Designing a minibinder for a bacterial N-acetyltransferase domain

The site on this target, a bacterial N-acetyltransferase domain-containing protein, posed a mixed chemical problem. Its helices presented both positive and negative charges, its strands carried hydrophobic side chains, and its loops were rich in serine and glycine. Covering such a surface meant stripping water from polar groups, at a cost that new interactions had to repay.

Target sequence: MNVRVLTEEDVNDFRELRLKGLKTDSSAFGSTYERENNFTTEKFRQRLESSDSKFVVGGFCDEKLVCIATFIRNSGQKDKHKSMLVGMYCEKEYRGTGIAKGVVELILEKARNIEGLEIINLMVVSENLRAKTLYESFCFKKYGTEPKVMFDGLKYYDEDLMYLEF

Starting 79-residue minibinder: MPRNLTYKELHELLGQYRRRIRRNAGFFRSAYAEYQKRRGEPPEGLAQGDEFFLDAVEFAYDAYEDDPALFDRLFAVLQ

A model of the two together, with the target as the first chain:
């Protein structure tokens, strides 16, 4: 397996995997397949524009992109010591193979090297025990639950709020 | 009003207003719905939860490029 920061050359594979996640695991995301399926390639390319404060990490199996997550540093005067991990998705067939762990490892490795950064936050569906166990293995701690973050037309989803302090 | 900003520069600018964007989420969602309607896009809203901010920035950039008057209204609510 291989884990690396994605570049614009990955845009088509990134778009395909993002849309697959929105379709197959719709309850994990606040966005929808219907909305993002109508986005241009340029909009997905903008998501891949890397900087010290925003980047996408991809996990690969045999050169196939199978896992993605995004790091975003806050840029406000009063919150630049904080950041977020968002948009985590791994294809079902590759869960439990260590690829998702590798993606989180690389994000944390890069985040620890950012001067002045002290905290990374994330939100995860309260019922998603696999993801919560993964984050807890990196010492993320739950500090709350936000009720009714999403509604899919049938069910409300609460999300656990988690953080890691460096 | 900033001019000639790249997407990266606009993202960093709007990051300074992260809390105000969250506080004004209703305004952003209403503006986005009108924007989508004028463009004939599906009536799907900006993302819920932790992806809302990234989506709001992407929307603001689209407005910055396509509809400066709309961008000015979005930015004004953050002041």
């Amino acid at each position: 397996m291989n884990v690396r920061v994605l570049t614009e050359e990955d845009v088509n594979d990134f778009r395909e995997l993002r849309l697959k996640g929105l379709k197959t695991d719709s309850s994990a995301f606040g966005s929808t397949y219907e909305r993002e399926n109508n986005f241009t390639t340029e909009k997905f390319r903008q998501r891949l524009e890397s900087s010290d404060s925003k980047f996408v990490v991809g996990g690969f199996c045999d050169e196939k992109l199978v896992c993605i997550a995004t790091f975003i540093r806050n840029s406000g005067q009063k919150d630049k010591h904080k950041s977020m991990l968002v948009g985590m998705y791994c294809e079902k067939e590759y869960r439990g193979t260590g690829i998702a762990k590798g993606v989180v490892e690389l994000i944390l490795e890069k985040a620890r090297n950012i001067e002045g950064l002290e905290i990374i936050n994330l939100m995860v569906v309260s019922e998603n025990l696999r993801a919560k166990t993964l984050y807890e293995s990196f010492c993320f701690k739950k500090y709350g639950t936000e009720p009714k973050v999403m509604f899919d037309g049938l069910k409300y989803y609460d999300e656990d709020l988690m953080y890691l302090e460096f | 009003m900033p001019r000639n900003l790249t997407y990266k520069e606009l993202h960093e600018l709007l990051g300074q207003y992260r809390r105000r964007i969250r506080r004004n989420a209703g305004f952003f969602r209403s503006a986005y719905a009108e924007y989508q309607k004028r463009r004939g896009e599906p009536p799907e809203g900006l993302a819920q939860g932790d992806e809302f901010f990234l989506d709001a920035v992407e929307f603001a950039y689209d407005a910055y490029e396509d509809d400066p008057a709309l961008f000015d209204r979005l930015f004004a609510v953050l002041q």

All structures and binding outcomes described here were computer predictions, with nothing measured in the laboratory. Each mutant was compared with the parent sequence, meaning the best design up to that point.

1. The first mutant changed glutamate 12 to asparagine, glycine 15 to arginine and glutamate 44 to threonine. In binder helix 1, Glu12 and Gly15 had grazed target Ser75, while loop residue Glu44 had hydrogen-bonded to target Thr32 beside the like-charged Glu34. As a result of these mutations, predicted affinity decreased, and the parent sequence stayed. Arg15 made hydrogen bonds to target Ser53 and the Arg73 backbone, Asn12 bonded through its backbone to target Ser75, and the Thr32 bond disappeared. These contacts did not readily explain the decline.

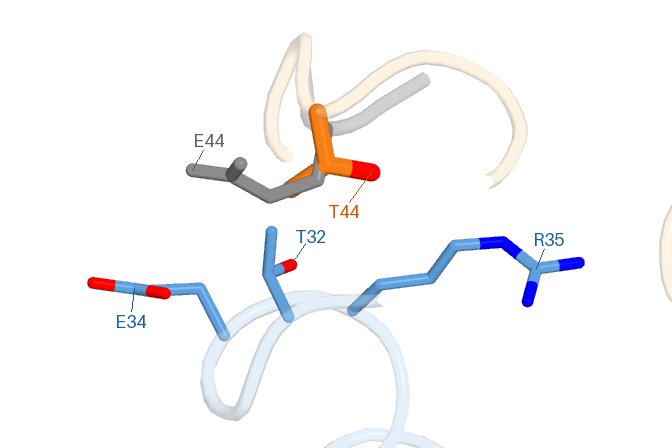
Glutamate 44 to threonine, with the old side chain gray, the new one orange, and target Thr32, Glu34 and Arg35 blue. In every panel, a dashed line is a polar contact in that particular model; the text counts only contacts that most of the models share.

2. This mutant combined histidine 11 to phenylalanine, glutamate 44 to threonine and glutamate 58 to aspartate. His11 had rested on target Lys54, Glu44 had bonded to target Thr32, and Glu58 in helix 2 had formed a salt bridge with target Arg47. The variant behaved as an improved binder in the prediction and became the parent sequence. Phe11 additionally reached target Ile72, Asp58 kept the bridge, and Thr44 removed a negative charge beside target Glu34. Better hydrophobic contact and less repulsion probably helped, though their contributions could not be separated.

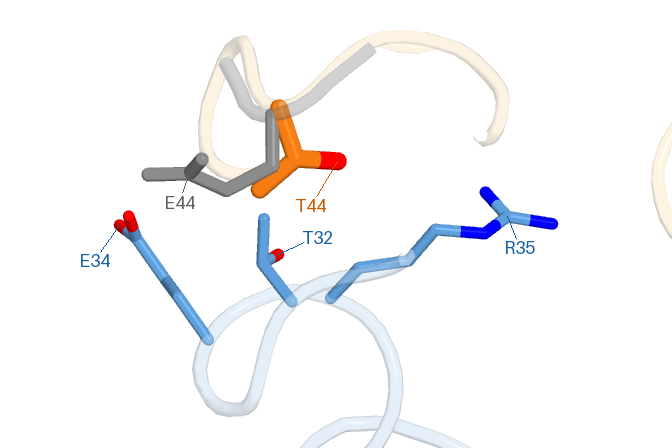
Glutamate 44 to threonine beside target Thr32, Glu34 and Arg35.

3. Next came glutamine 16 to methionine and glutamate 51 to histidine. Gln16 in helix 1 had brushed target Ser75 and Gly76, and Glu51 in helix 2 had formed a salt bridge with target Arg18. The variant was predicted to bind the target worse and was dropped. Met16 lay against target Ser75, while His51 hydrogen-bonded to target Arg18 and touched Val86. A mostly neutral histidine was probably a poor substitute for an acid facing arginine.

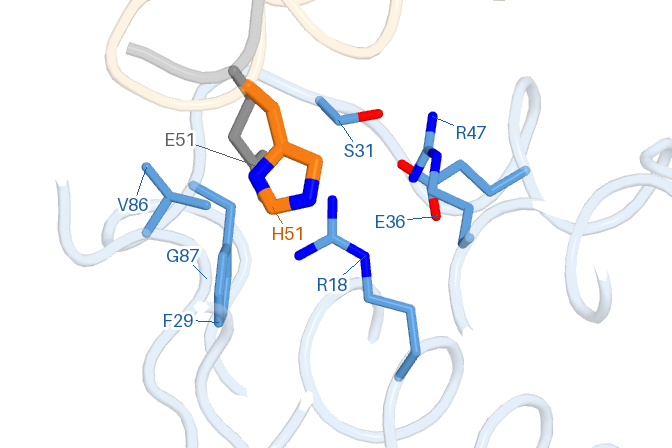
Glutamate 51 to histidine near target Arg18 and Val86.

4. Here the binder changed arginine 18 to tyrosine, threonine 44 to serine and aspartate 50 to tryptophan. Its Arg18 in helix 1 had touched target Asn74, Thr44 had met target Glu34 and Arg35, and loop residue Asp50 had lain against target Val86 and Met123. Modelled binding was diminished, so the parent sequence stood. Tyr18 moved to target Met84, Ser44 bonded to target Arg35 but left Glu34, and Trp50 additionally covered target Met84 and Asn121. Why this broader coverage did not pay off was unclear.

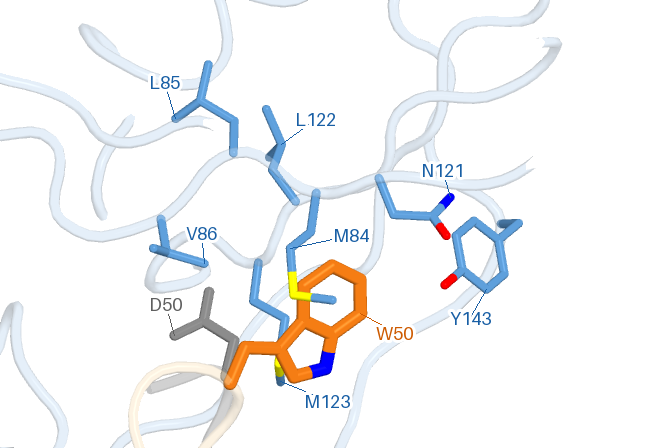
Aspartate 50 to tryptophan among target Met84, Val86, Asn121 and Met123.

5. This mutant changed binder arginine 18 to isoleucine and glutamine 48 to serine. The arginine had touched target Asn74, and loop residue Gln48 had shared a backbone hydrogen bond with target Gly30. Computed binding after these mutations improved, and both were carried forward. Ile18 contacted target Asn74 and Met84, Ser48 kept the backbone bond while settling against Gly30, and binder Phe53 gained contact with target Ile72. A branched hydrophobe beside methionine and a smaller loop residue may have allowed a closer fit.

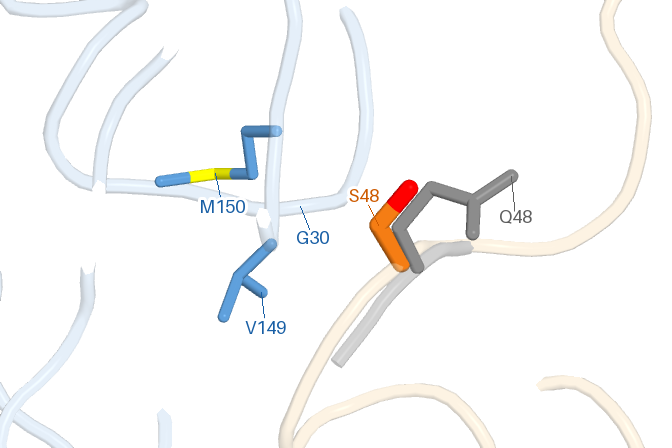
Glutamine 48 to serine beside target Gly30, Val149 and Met150.

6. The mutations were glutamate 12 to aspartate and glycine 15 to arginine. Glu12 had hydrogen-bonded to target Ser53, and Gly15 had shared a backbone bond with target Ser75. With these changes, predicted affinity held about level, and the parent sequence was retained. The shorter Asp12 lost its bond, whereas Arg15 reached target Ile72 and bonded to the Arg73 backbone. Gains and losses may have cancelled.

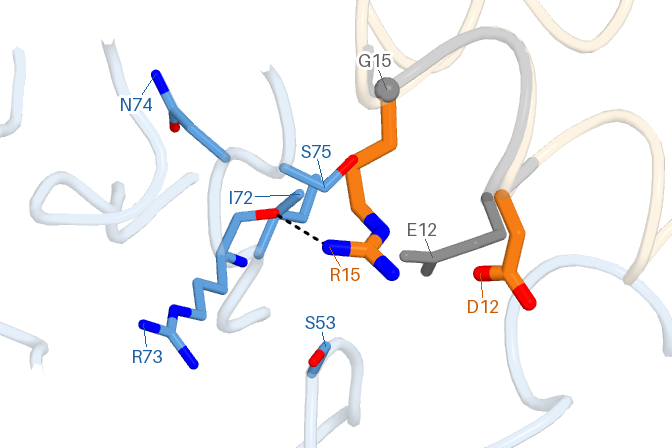
Glycine 15 to arginine and glutamate 12 to aspartate near target Ser53, Ile72, Arg73 and Ser75.

7. This mutant carried tyrosine 7 to phenylalanine, glutamate 51 to lysine and phenylalanine 53 to alanine. Tyr7 in helix 1 had touched target Gln46, Glu51 had paired with target Arg18, and Phe53 in helix 2 had met target Ile72. The variant was modelled as a severely compromised binder and was discarded. No reliable arrangement of the complex emerged, so its contacts could not be read. Placing lysine opposite arginine and removing a hydrophobic ring were both plausible causes.

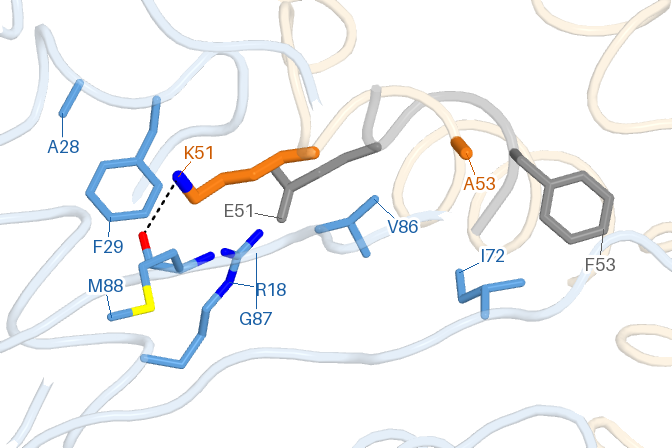
Glutamate 51 to lysine and phenylalanine 53 to alanine, with target Arg18, Ile72 and Val86.

8. Next were isoleucine 18 to tyrosine and glutamate 51 to tyrosine. Ile18 had lain against target Asn74 and Met84, and Glu51 had bridged to target Arg18. The variant was expected to bind the target far worse and was set aside. Tyr18 kept only Met84, while Tyr51 leaned on target Arg18, Arg47 and Gly87. Aromatic contact apparently could not replace the charge pair, although Tyr18 may have shared the blame.

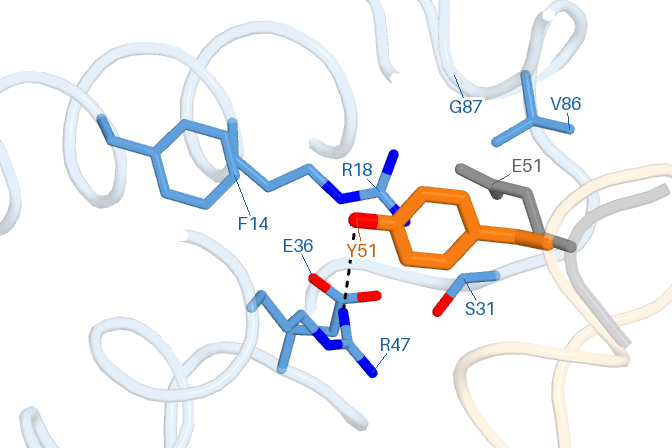
Glutamate 51 to tyrosine near target Arg18, Arg47 and Gly87.

9. This mutant changed asparagine 4 to arginine, glycine 15 to threonine, glycine 45 to proline and arginine 73 to glutamate. Binder Asn4, in a loop, and Arg73, in helix 3, had made no lasting target contact; the backbones of Gly15 and loop residue Gly45 had bonded to target Ser75 and Arg35, respectively. Predicted binding was enhanced, making this the parent sequence. Thr15 kept the backbone bond, added a side-chain bond to Ser75 and touched target Ser53, while binder Glu12 gained contacts with target Ser51 and Asp52. Pro45 only skimmed Arg35, and positions 4 and 73 remained uninvolved. The threonine hydroxyl offered the most visible explanation, but loop stiffening or altered charge could also have mattered.

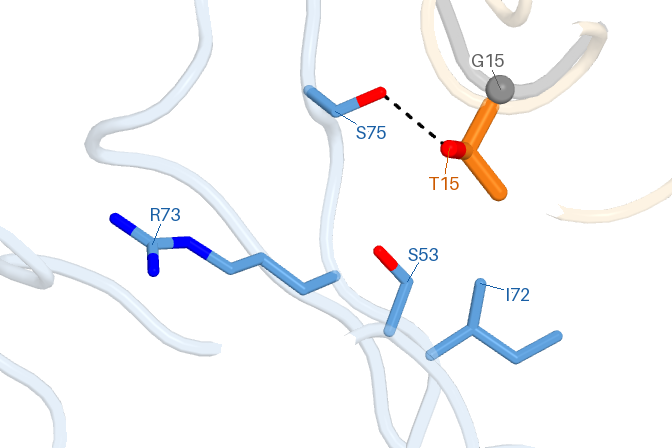
Glycine 15 to threonine near target Ser53 and Ser75.

10. The mutations were alanine 47 to arginine and aspartate 58 to asparagine. Loop residue Ala47 had sat against target Ser31, while Asp58 had touched target Lys43 and bridged to Arg47. Computed binding deteriorated sharply, and neither mutation was kept. The binder could not be placed with confidence. Removing an acid and adding a bulky cation probably suited the target's nearby arginines poorly.

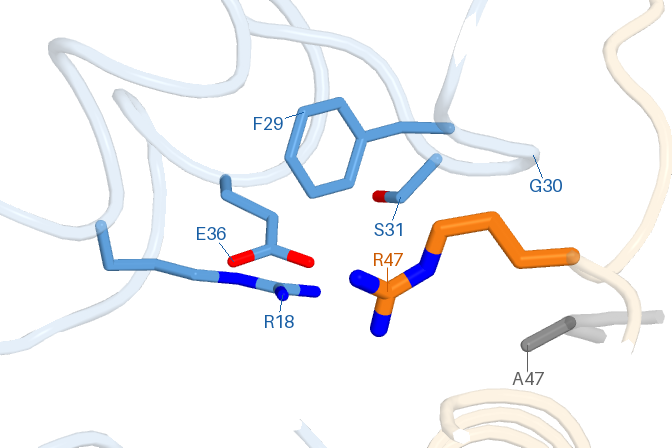
Alanine 47 to arginine, with target Arg18, Gly30 and Ser31.

11. This mutant combined glutamate 12 to lysine, threonine 15 to glycine, isoleucine 18 to glutamine and alanine 47 to leucine. Glu12 had hydrogen-bonded along target Ser51 to Ser53, Thr15 had bonded to target Ser75, Ile18 had met target Asn74 and Met84, and Ala47 had touched target Ser31. As a result, predicted affinity decreased greatly, and the parent sequence stayed. Lys12 formed a salt bridge with target Asp52, Gly15 kept only its backbone bond, Gln18 bonded to Asn74 but left Met84, and Leu47 added target Gly30. The new charge pair seemingly could not offset the lost hydrogen bonds and hydrophobic contact.

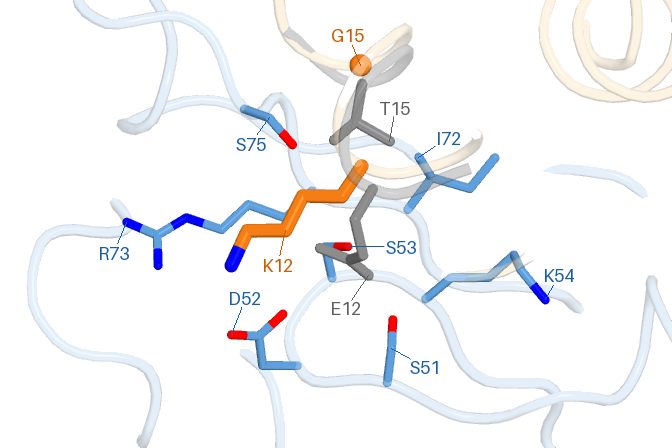
Glutamate 12 to lysine and threonine 15 to glycine near target Ser51, Asp52, Ser53 and Ser75.

12. Next came tyrosine 7 to lysine and aspartate 58 to glutamine. Tyr7 had rested on target Gln46, and Asp58 had paired with target Arg47. The variant behaved as a much weaker binder in the prediction and was dropped. Lys7 gained a salt bridge with target Glu42, and Gln58 hydrogen-bonded to target Gln46, Arg47 and the Lys43 backbone. Neutral bonds probably did not make up for the missing charge, though losing the tyrosine ring may also have hurt.

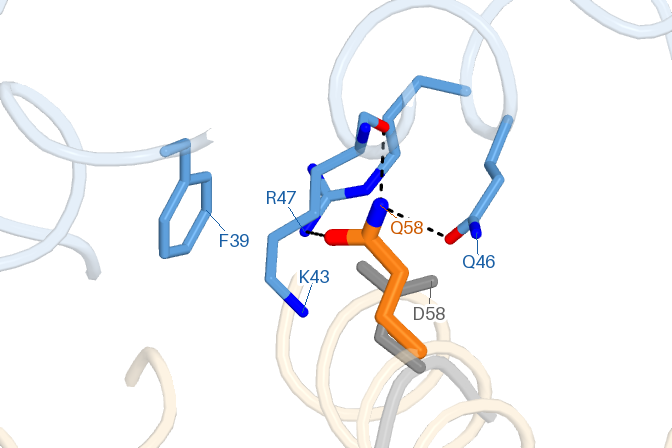
Aspartate 58 to glutamine beside target Lys43, Gln46 and Arg47.

13. This mutant carried glutamate 12 to aspartate, threonine 15 to phenylalanine, leucine 46 to lysine and aspartate 58 to alanine. Glu12 and Thr15 had bonded to the target's loop serines, loop residue Leu46 had grazed target Arg35, and Asp58 had bridged to target Arg47. Modelled binding was greatly diminished, and the parent sequence stood. Without a dependable structure, the missing acid at 58 and disrupted serine bonds were only suspects.

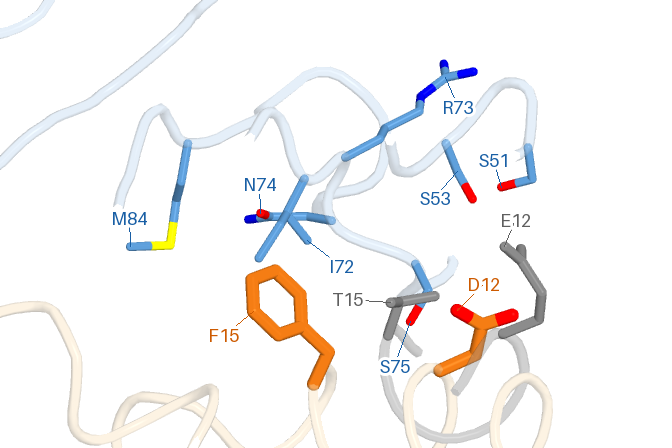
Glutamate 12 to aspartate and threonine 15 to phenylalanine, with target Ser51, Ser53 and Ser75.

14. The mutations were phenylalanine 11 to tyrosine and glutamate 51 to isoleucine. Phe11 had covered target Lys54 and Ile72, and Glu51 had paired with target Arg18. Predicted binding deteriorated steeply, so both were rejected. Tyr11 exchanged Ile72 for target Ser53, and Ile51 made only glancing contacts. Loss of the salt bridge again seemed a likely cause, perhaps compounded by the more polar ring leaving its hydrophobic partner.

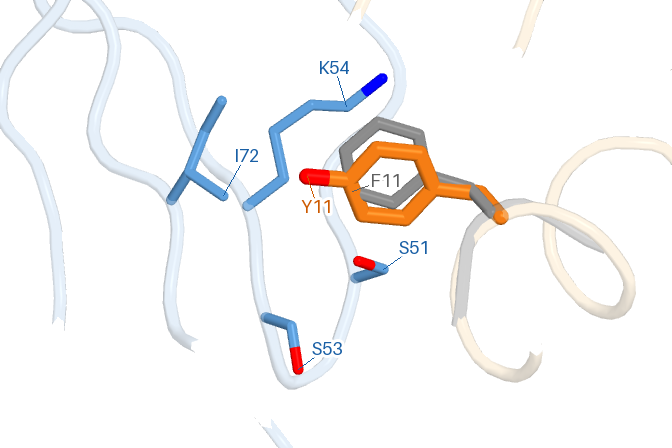
Phenylalanine 11 to tyrosine near target Ser53, Lys54 and Ile72.

15. This mutant changed tyrosine 32 to arginine, alanine 47 to glutamate, leucine 54 to phenylalanine and aspartate 58 to methionine. Tyr32 in helix 1 had hydrogen-bonded to target Arg35, Ala47 had touched target Ser31, Leu54 in helix 2 had contacted target Arg47 and Ile72, and Asp58 had bridged to that same Arg47. The variant was predicted to bind the target far worse and was discarded. It yielded no trustworthy binding geometry. The lost acid, repulsion from Arg35 or crowding at position 54 could each have contributed.

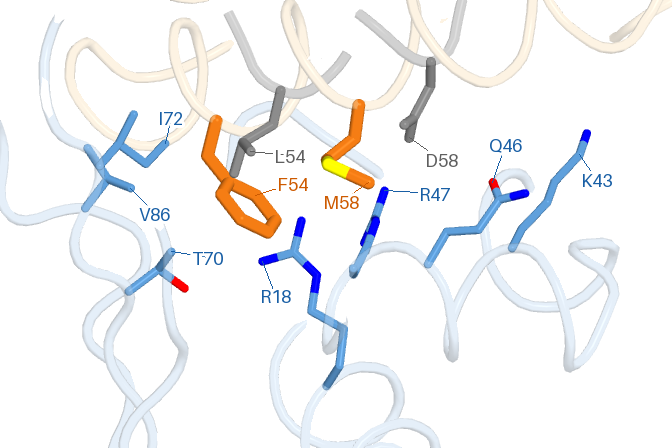
Leucine 54 to phenylalanine and aspartate 58 to methionine, with target Lys43, Arg47 and Ile72.

The best design was mutant 9, which also inherited the mutations of mutants 2 and 5. It had a confidently modelled interface and was predicted to bind far better than the starting design.

Final sequence: MPRRLTYKELFELLTQYIRRIRRNAGFFRSAYAEYQKRRGEPPTPLASGDEFFLDAVDFAYDAYEDDPALFDELFAVLQ

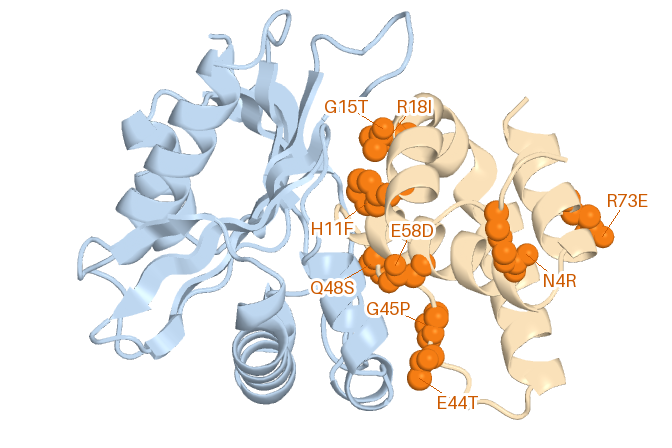
The whole final complex, with the target pale blue, the binder pale orange and side chains that differ from the start as orange spheres.

Above all, the predictions favored acids on binder helix 2 facing the target's basic residues: Glu51 opposite Arg18, and Asp58 opposite Arg47. Every mutant lacking either acid fared worse, although each carried other mutations too. Binder Asp55, paired with target Arg35 and Arg47, and Asp62, paired with target Lys43, extended this pattern but were never varied.

The favored designs also placed hydrophobic Phe11, Phe53 and Leu54 around target Ile72, and Ile18 against target Met84. They met the target's serine loops with a long acid at binder position 12 and a small hydroxyl side chain at 15, and kept compact, neutral residues at loop positions 44, 47 and 48. The predictions disfavored combinations that removed or reversed the charge at 51 or 58, put tyrosine at 11 or 18, or enlarged the loop residues at 47 or 50, even when new contacts appeared.